# Working through antibody swaps against a cupin domain

The surface this antibody covers is mostly β-strand, edged by loops. It combines nonpolar patches, including a tryptophan and a loop proline, with histidines and scattered charges of both signs. It belongs to an (S)-ureidoglycine aminohydrolase cupin domain-containing protein from Pseudomonadota.

Target sequence, possibly one domain of the protein: MTTPIMKSPLAITDLVDWGVIPTMIEGESRTSGKLLHKGPEGRSECGLWVCTPGKWHCHVTGDEFCHFLEGRCTYVHESGEVIEIEPDTAAFFPQDWKGVCTVHETIKKVYMIR

Starting antibody Fv: VH: QVQLKQSDAELVKPGASVKISCKASGYILIEGMTHWVKQKPEQGLDWIGYIVTDFDQKKYNEKFKDKVTLTADKSSSTASMHLNSLTSEDSAVYFCKRAFPGSDYWGQGTTLTVSS VL: DILMTQSHKFMSTSVGDRVSITCKASQDTTQGQAWYQQKPGRSPKVLIYSQEIQDTGVPDRFTGSGSGTDFTLTISNVQSEDLTDYFCQQSDNTDLTFGVGTKLELK

Predicted structure:
């Protein structure tokens, strides 16, 4: 067993197509990524994720820590809370966080969800 | 490890309706699309449509929009496909599948036989 | 709609051979393309996704290649268990489109 590492995640461009967001409100957001690790029984995962501009219904199904390396987006929680994301922003989304994400400039983030 | 368990094979008469279910078990970390696919004997795969349980968002292949209705129940982790006005052309194996990045899960298939 | 064309419905080969199965999309969606294997009475199983990425546990003898509209699944050193059906699949946003399949059979 070796410890998985991801060096220079901002510079990574050999991303795997992870499909389009199926819950679009406006536009057409395409996602891509690179998996770093998937935990036992699929109960957690971490990696790199990219999402192109668009507005979509967002449901964060687990506790998610993420660090946005580039891009700009706005999250609006169903309570009305507004979260503005810019490069070098860290965020934590508790399980079942629901709202709307508007991606203004393609975002790239490292994440851990469990 | 997610497993998809589909309802048992069905033998029905022309004109009837049928419900095929697809229940997910195991830990689901990320919700996604549940797709439905039709396969006639010795033939390829026809995409029917998808549903996203969390938002009751769905889309149908135009070929099937008048034949199929998709529903889902998040509390039981079950997606269902309703087929109406059955004819012999509807006899096939029907699969549900869930796709995640790096993960692809298929149900075991449900054989539908419409006998005249 | 995107059409996926597999030009050969049947291909004959021998154990130990190298065989290439081809697939052509009617237009370039710039989205992921996949190859599935299906054995009789079983569900399809993904071998390759995003044109060239092997799924976990897939033997190294299965390789995918191609870009744009032209895609190839290559099986090196064919084994007897490989003599079955192969389908190409392309995503068009949320829609899935499958080729009609290629059956690989013993010469």
């Amino acid at each position: 067993m070796t410890t998985p590492i991801m060096k220079s995640p901002l510079a990574i461009t050999d991303l795997v197509d992870w499909g389009v967001i199926p819950t679009m409100i406006e536009g057409e957001s395409r996602t891509s990524g690179k998996l770093l690790h998937k935990g036992p029984e699929g109960r957690s995962e971490c990696g790199l994720w990219v999402c192109t501009p668009g507005k979509w219904h967002c449901h964060v199904t687990g506790d998610e820590f993420c660090h946005f390396l580039e891009g700009r987006c706005t999250y609006v929680h169903e309570s009305g809370e507004v979260i503005e994301i810019e490069p070098d922003t860290a965020a934590f989304f508790p399980q079942d966080w629901k709202g709307v994400c508007t991606v203004h400039e393609t975002i790239k983030k490292v994440y851990m969800i469990r | 490890q997610v497993q998809l368990k589909q309802s048992d094979a069905e033998l029905v008469k022309p004109g009837a309706s049928v419900k095929i279910s697809c229940k997910a078990s195991g830990y689901i970390l990320i919700e996604g699309m549940t797709h439905w696919v039709k396969q006639k004997p010795e033939q390829g795969l026809d995409w029917i449509g998808y549903i996203v349980t969390d938002f009751d968002q769905k889309k149908y292949n135009e070929k099937f929009k008048d034949k199929v209705t998709l529903t889902a129940d998040k509390s039981s982790s079950t997606a269902s496909m309703h087929l109406n006005s059955l004819t012999s052309e509807d006899s096939a194996v029907y699969f549900c599948k869930r796709a995640f990045p790096g993960s692809d899960y298929w149900g075991q298939g449900t054989t539908l036989t419409v006998s005249s | 709609d995107i059409l996926m064309t597999q030009s050969h419905k049947f291909m004959s080969t021998s154990v130990g051979d190298r065989v290439s199965i081809t697939c052509k999309a009617s237009q370039d969606t710039t989205q992921g393309q996949a190859w599935y294997q299906q054995k009789p009475g079983r569900s399809p199983k993904v071998l390759i996704y995003s044109q060239e990425i092997q799924d976990t546990g897939v033997p190294d003898r299965f390789t995918g290649s191609g870009s744009g509209t032209d895609f190839t699944l290559t099986i090196s050193n064919v084994q007897s268990e490989d003599l079955t059906d192969y389908f190409c699949q392309q995503s068009d946003n949320t829609d899935l489109t499958f080729g009609v399949g290629t059956k690989l059979e013993l010469k």

All structures and binding effects here are computed predictions, not measurements. Numbering runs sequentially along each chain. Antibody residues carry HC (heavy chain) or LC (light chain), and residues without a prefix are the target's. Each mutant is made from the parent, the best design so far.

## HC Y27D, HC D54E, LC G32A and LC S50T

Problem: Briefly, what do these swaps do to binding?

Solution: They are predicted to impair it severely, so the parent stays. In the parent, HC Y27 in CDR-H1 lies against R43, HC D54 in CDR-H2 hydrogen-bonds to H59, and LC G32 and LC S50 both hydrogen-bond to D17. The mutant cannot be placed reliably. Losing the aromatic ring or crowding those bonds might be responsible.

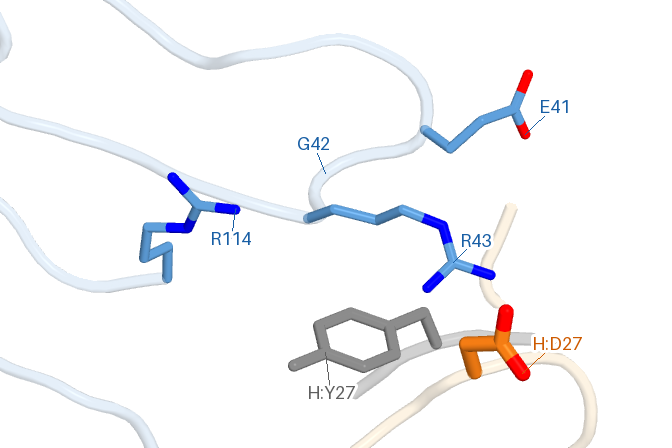
HC Y27D laid onto the parent's pose near E41, G42, R43 and R114, with the old side chain gray, the new one orange and target residues blue. The close-ups each come from a single predicted structure, whose polar contacts are dashed; the text follows the consensus of the predictions, so the two can differ.

## HC L29Y, HC E31T, HC Y50L and HC P101V

Problem: Should these swaps go into the affinity-maturation round?

Solution: No; they seem to undermine predicted binding badly. The parent's HC L29, in CDR-H1, nestles among R43, S44, E45, I113 and R114. HC E31 touches T61, HC Y50 hydrogen-bonds to the P22 backbone, and HC P101 rests on W18. Tyrosine may be too bulky for the leucine's site, but no trustworthy complex emerges to show it.

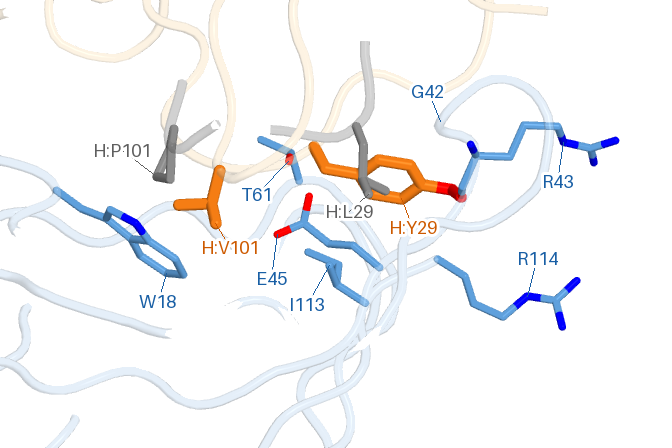
HC L29Y and HC P101V with W18, R43, E45, T61 and I113.

## HC Y50S, HC F55N, HC P101S and LC N93D

Problem: Does this set favour binding or disfavour it?

Solution: It strongly disfavours modelled binding and is dropped. In the parent, HC F55 in CDR-H2 covers T23, H57 and H59, while LC N93 in CDR-L3 meets V20 and hydrogen-bonds to E28. The mutant's placement is uncertain. Its small polar side chains may sacrifice packing, and E28 could repel the aspartate.

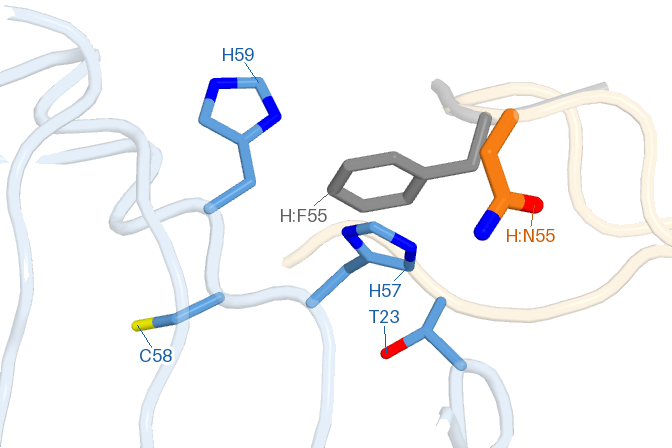
HC F55N beside T23, H57, C58 and H59.

## LC T94L

Problem: Evaluate LC T94L: better binder, worse binder, or equivalent?

Solution: A far worse binder, by prediction, so threonine stays. LC T94 in CDR-L3 sits against P22, and this swap alone leaves no dependable binding mode. Although leucine usually suits a proline surface, the space here may be too tight.

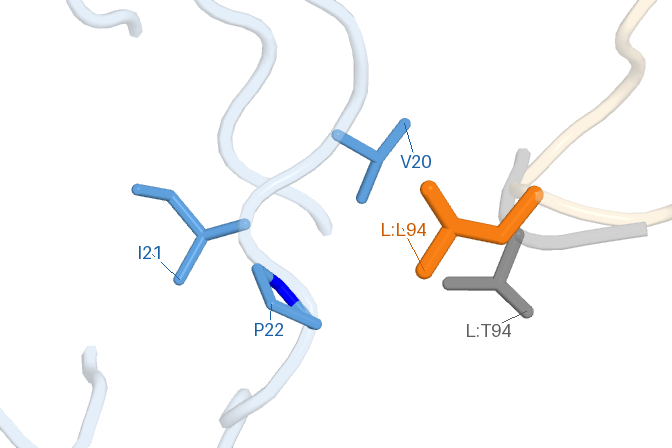
LC T94L beside V20, I21 and P22.

## HC L29N, HC D54S, HC F55N and HC P101L

Problem: These swaps would impair recognition of the target. True?

Solution: True; predicted recognition falls sharply, and the parent stands. The swaps alter the parent's contacts around I113, H59 and W18 at once, and no convincing complex results. Replacing the hydrophobic HC L29 and HC F55 with asparagine plausibly costs packing, though neither change is isolated.

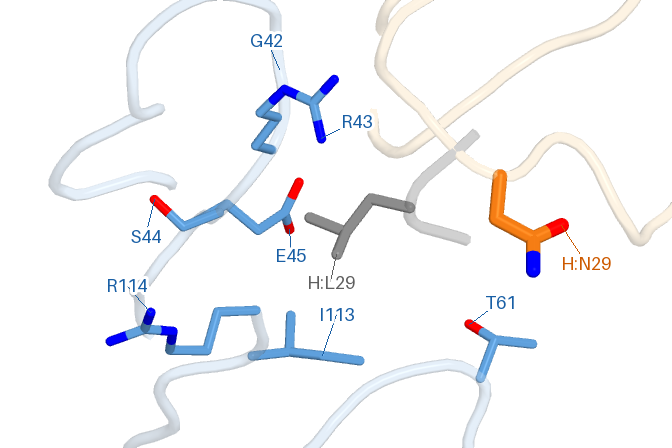
HC L29N laid onto the parent's pose among R43, S44, E45, T61, I113 and R114.

## HC G102D

Problem: Is HC G102D tolerated without loss of affinity?

Solution: Yes, and predicted affinity even improves, making this the new parent. The CDR-H3 glycine has no steady partner, whereas aspartate forms a salt bridge with K38. Pairing these opposite charges apparently outweighs the loss of HC E31's packing against T61.

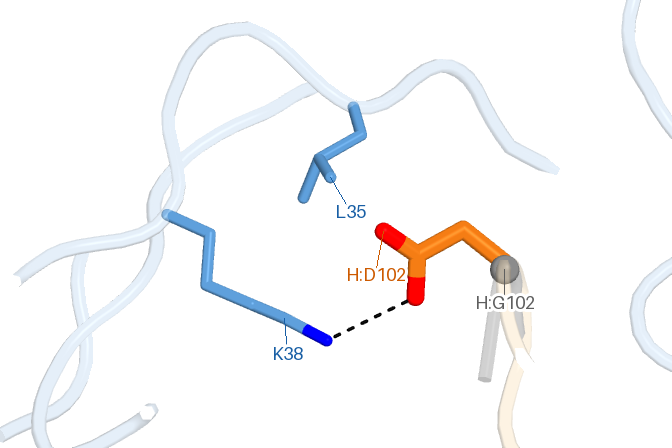
HC G102D with L35 and K38.

## HC Y27L, HC L29N, HC E31D and LC Y49P

Problem: In brief, how does binding respond to these swaps?

Solution: It is predicted to suffer greatly, and none is kept. The HC swaps rework CDR-H1 where it meets R43 and I113, while the framework residue LC Y49 normally leans on V16. Lost packing or a proline-distorted backbone could be at fault, but the mutant's geometry is too uncertain to tell.

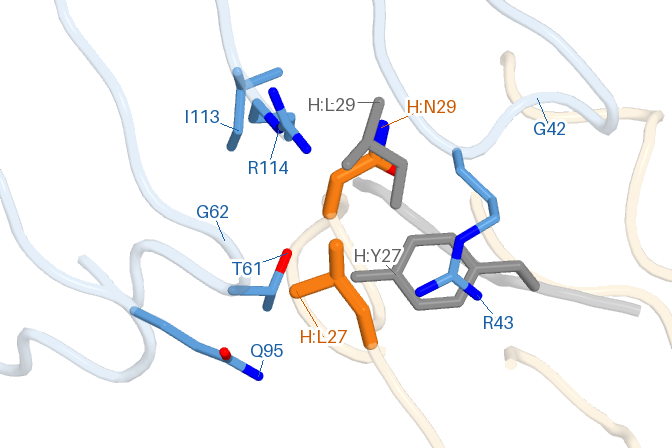
HC L29N and HC Y27L near R43, T61, I113 and R114.

## HC P101K

Problem: Should HC P101K go into the affinity-maturation round?

Solution: Yes; it seems to boost computed binding, and the mutant becomes the parent. Like proline, this CDR-H3 lysine lies against W18, but it also forms a salt bridge with E45 and a hydrogen bond to Y111. Its hydrocarbon stem and charged tip probably let it serve both kinds of partner. Elsewhere, HC I30 now meets I113, and HC S103 regains its hydrogen bond to K38.

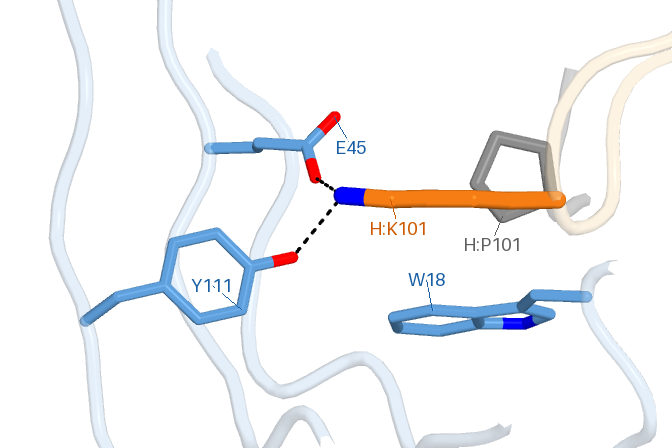
HC P101K with W18, E45 and Y111.

## HC G32R

Problem: Does HC G32R favour binding or disfavour it?

Solution: It heavily disfavours predicted binding, so glycine stays. This CDR-H1 position has no lasting contact in the parent, and arginine only grazes H59 and T61. Meanwhile HC L29 loses E45 and HC I30 loses I113, suggesting that the added bulk unsettles the loop.

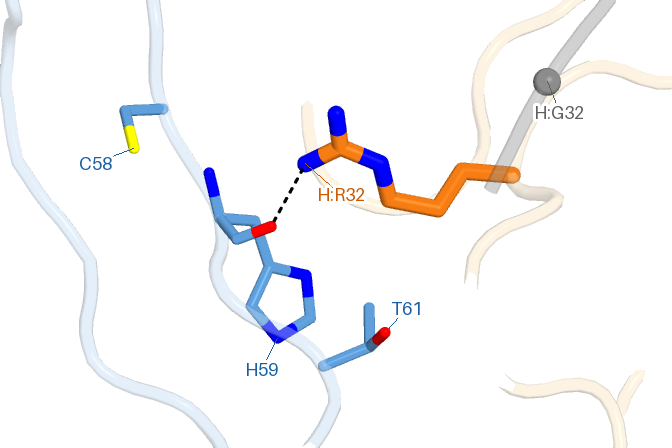
HC G32R near C58, H59 and T61.

## HC Y27F

Problem: Evaluate HC Y27F: better, worse, or equivalent?

Solution: A much worse predicted binder, which is discarded. Tyrosine rests against R43, but phenylalanine holds no steady contact, and HC I30 parts from I113. Only a hydroxyl is removed, so it may help position the ring, although the contacts do not explain so large a drop.

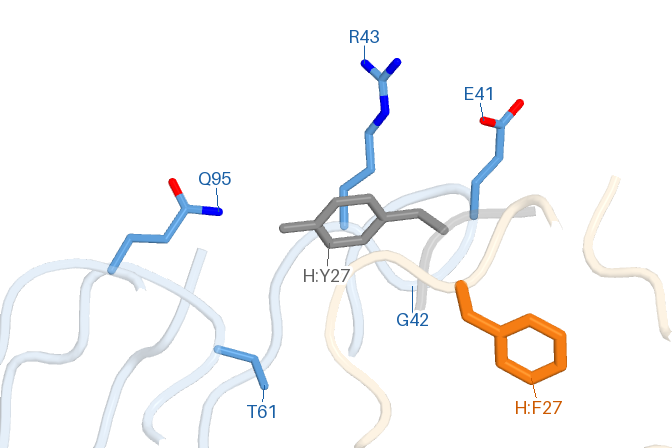
HC Y27F near E41, G42, R43, T61 and Q95.

## HC Y27W, HC L29D, HC I30A and HC F55K

Problem: This combination would impair recognition. True?

Solution: True; recognition is expected to be greatly impaired, and the parent is retained. The mutant finds no well-defined fit. Judging from the parent, aspartate would put a negative charge in the leucine's site beside E45, and lysine would remove the ring covering T23, H57 and H59. The blame cannot be apportioned.

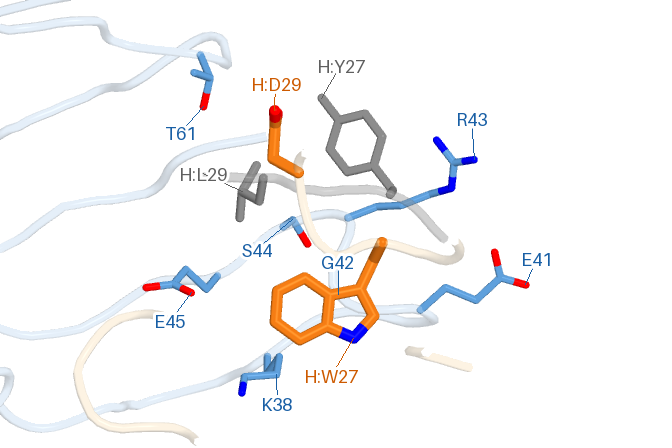
HC L29D and HC Y27W laid onto the parent's pose near K38, R43, S44, E45 and T61.

## HC I30A, HC Q57I, HC K101R and HC S103D

Problem: Are these swaps tolerated without loss of affinity?

Solution: Yes, and computed affinity even rises, so all four enter the parent. HC R101 keeps lysine's contacts with W18, E45 and Y111. HC D103 replaces serine's hydrogen bond to K38 with a salt bridge, while HC D102 gives up K38 and hydrogen-bonds to W18.

HC I57 in CDR-H2 touches T23 as glutamine does, and HC A30 leaves I113 and just brushes T61. New backbone hydrogen bonds link HC Q1 to E41 and LC T30 to R30. The rearranged CDR-H3 network may drive the gain, but no single swap can be credited.

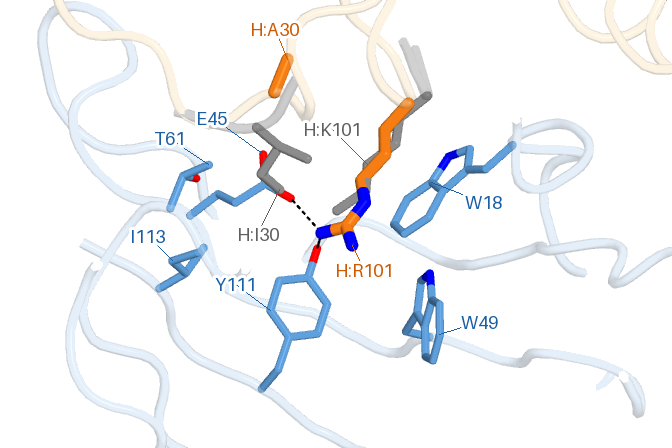
HC K101R and HC I30A with W18, E45, W49, T61, Y111 and I113.

## LC Q31K

Problem: Briefly, what does LC Q31K do to binding?

Solution: It impairs predicted binding and is left out. In CDR-L1, glutamine lies along R30, whereas lysine shifts to D17. LC T30 loses its hydrogen bonds to R30, and LC G32 loses its backbone bond to D17. Repulsion between lysine and R30 may displace the loop.

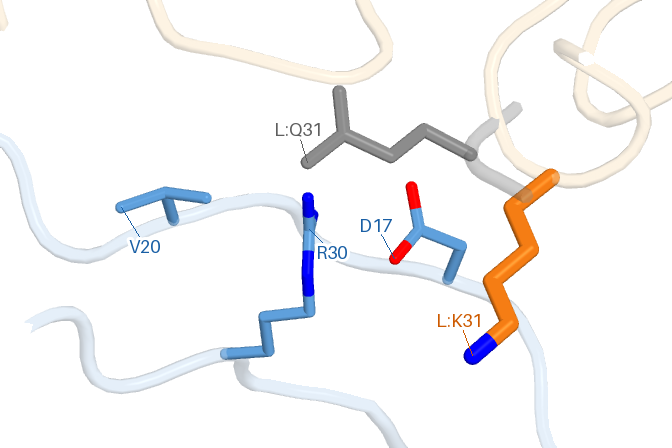
LC Q31K with D17, V20 and R30.

## HC A30G

Problem: Should HC A30G go into the affinity-maturation round?

Solution: Optional; modelled binding seems about the same, and the parent keeps alanine. Where alanine skims T61, glycine makes a backbone hydrogen bond to it. However, neighbouring HC L29 loses its own bond to T61 and its contact with R43, so gain and loss may cancel.

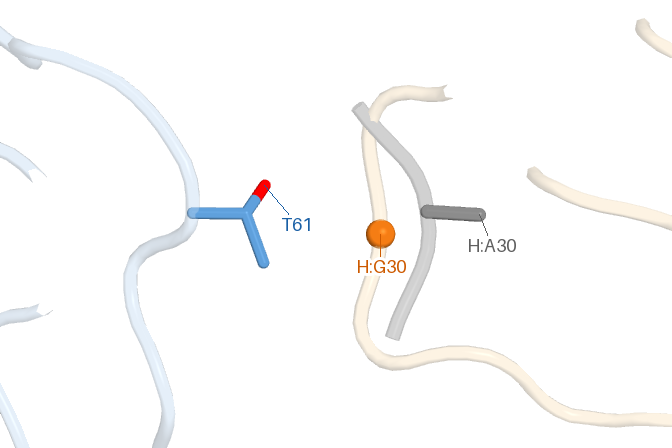
HC A30G beside T61.

## LC G32S

Problem: Does LC G32S favour binding or disfavour it?

Solution: Neither, the prediction suggests, so the parent is unchanged. Serine preserves this CDR-L1 position's backbone hydrogen bond to D17 and adds packing there, while the bond between HC Q1 and E41 disappears. There seems to be room for a small side chain, with little to gain.

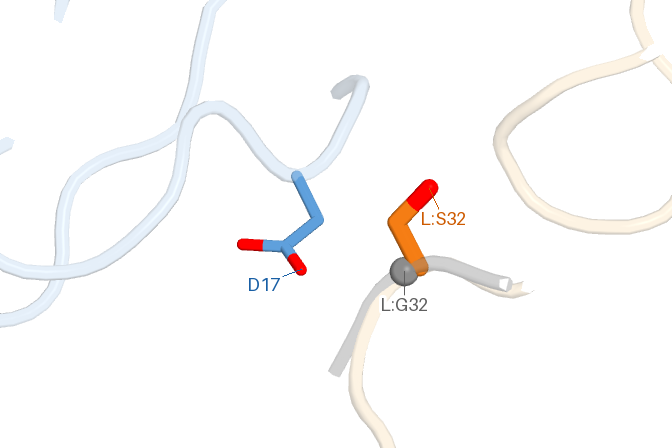
LC G32S beside D17.

## What this target wants from a binder

The best design carries HC I30A, HC Q57I, HC P101R, HC G102D and HC S103D, and is predicted to bind far better than the start.

Final sequences: VH: QVQLKQSDAELVKPGASVKISCKASGYILAEGMTHWVKQKPEQGLDWIGYIVTDFDIKKYNEKFKDKVTLTADKSSSTASMHLNSLTSEDSAVYFCKRAFRDDDYWGQGTTLTVSS VL: DILMTQSHKFMSTSVGDRVSITCKASQDTTQGQAWYQQKPGRSPKVLIYSQEIQDTGVPDRFTGSGSGTDFTLTISNVQSEDLTDYFCQQSDNTDLTFGVGTKLELK

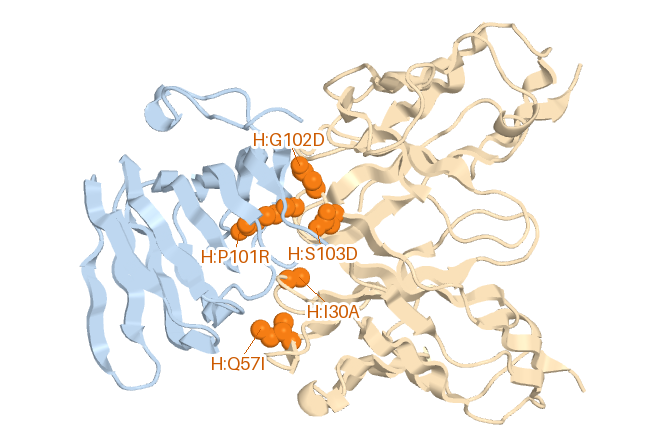
The whole final complex, with the target pale blue, the binder pale orange and side chains that differ from the start as orange spheres.

The predictions favour a CDR-H3 that complements the target's charges. HC position 101 wants a long, positive side chain that lies on W18 and reaches E45 and Y111. Aspartates suit HC positions 102 and 103, near W18 and K38.

Around that centre, they favour keeping tyrosine at HC 27 against R43, compact threonine at LC 94 against P22, and neutral glutamine at LC 31 beside R30. Hydrophobic HC L29 and aromatic HC F55 also look worth preserving, although they are only ever changed alongside other residues. Alanine or glycine serves at HC 30, and glycine or serine at LC 32.

The predictions argue against arginine at HC 32, leucine at LC 94, lysine at LC 31 and even phenylalanine at HC 27. They also discourage stripping several large packing side chains at once.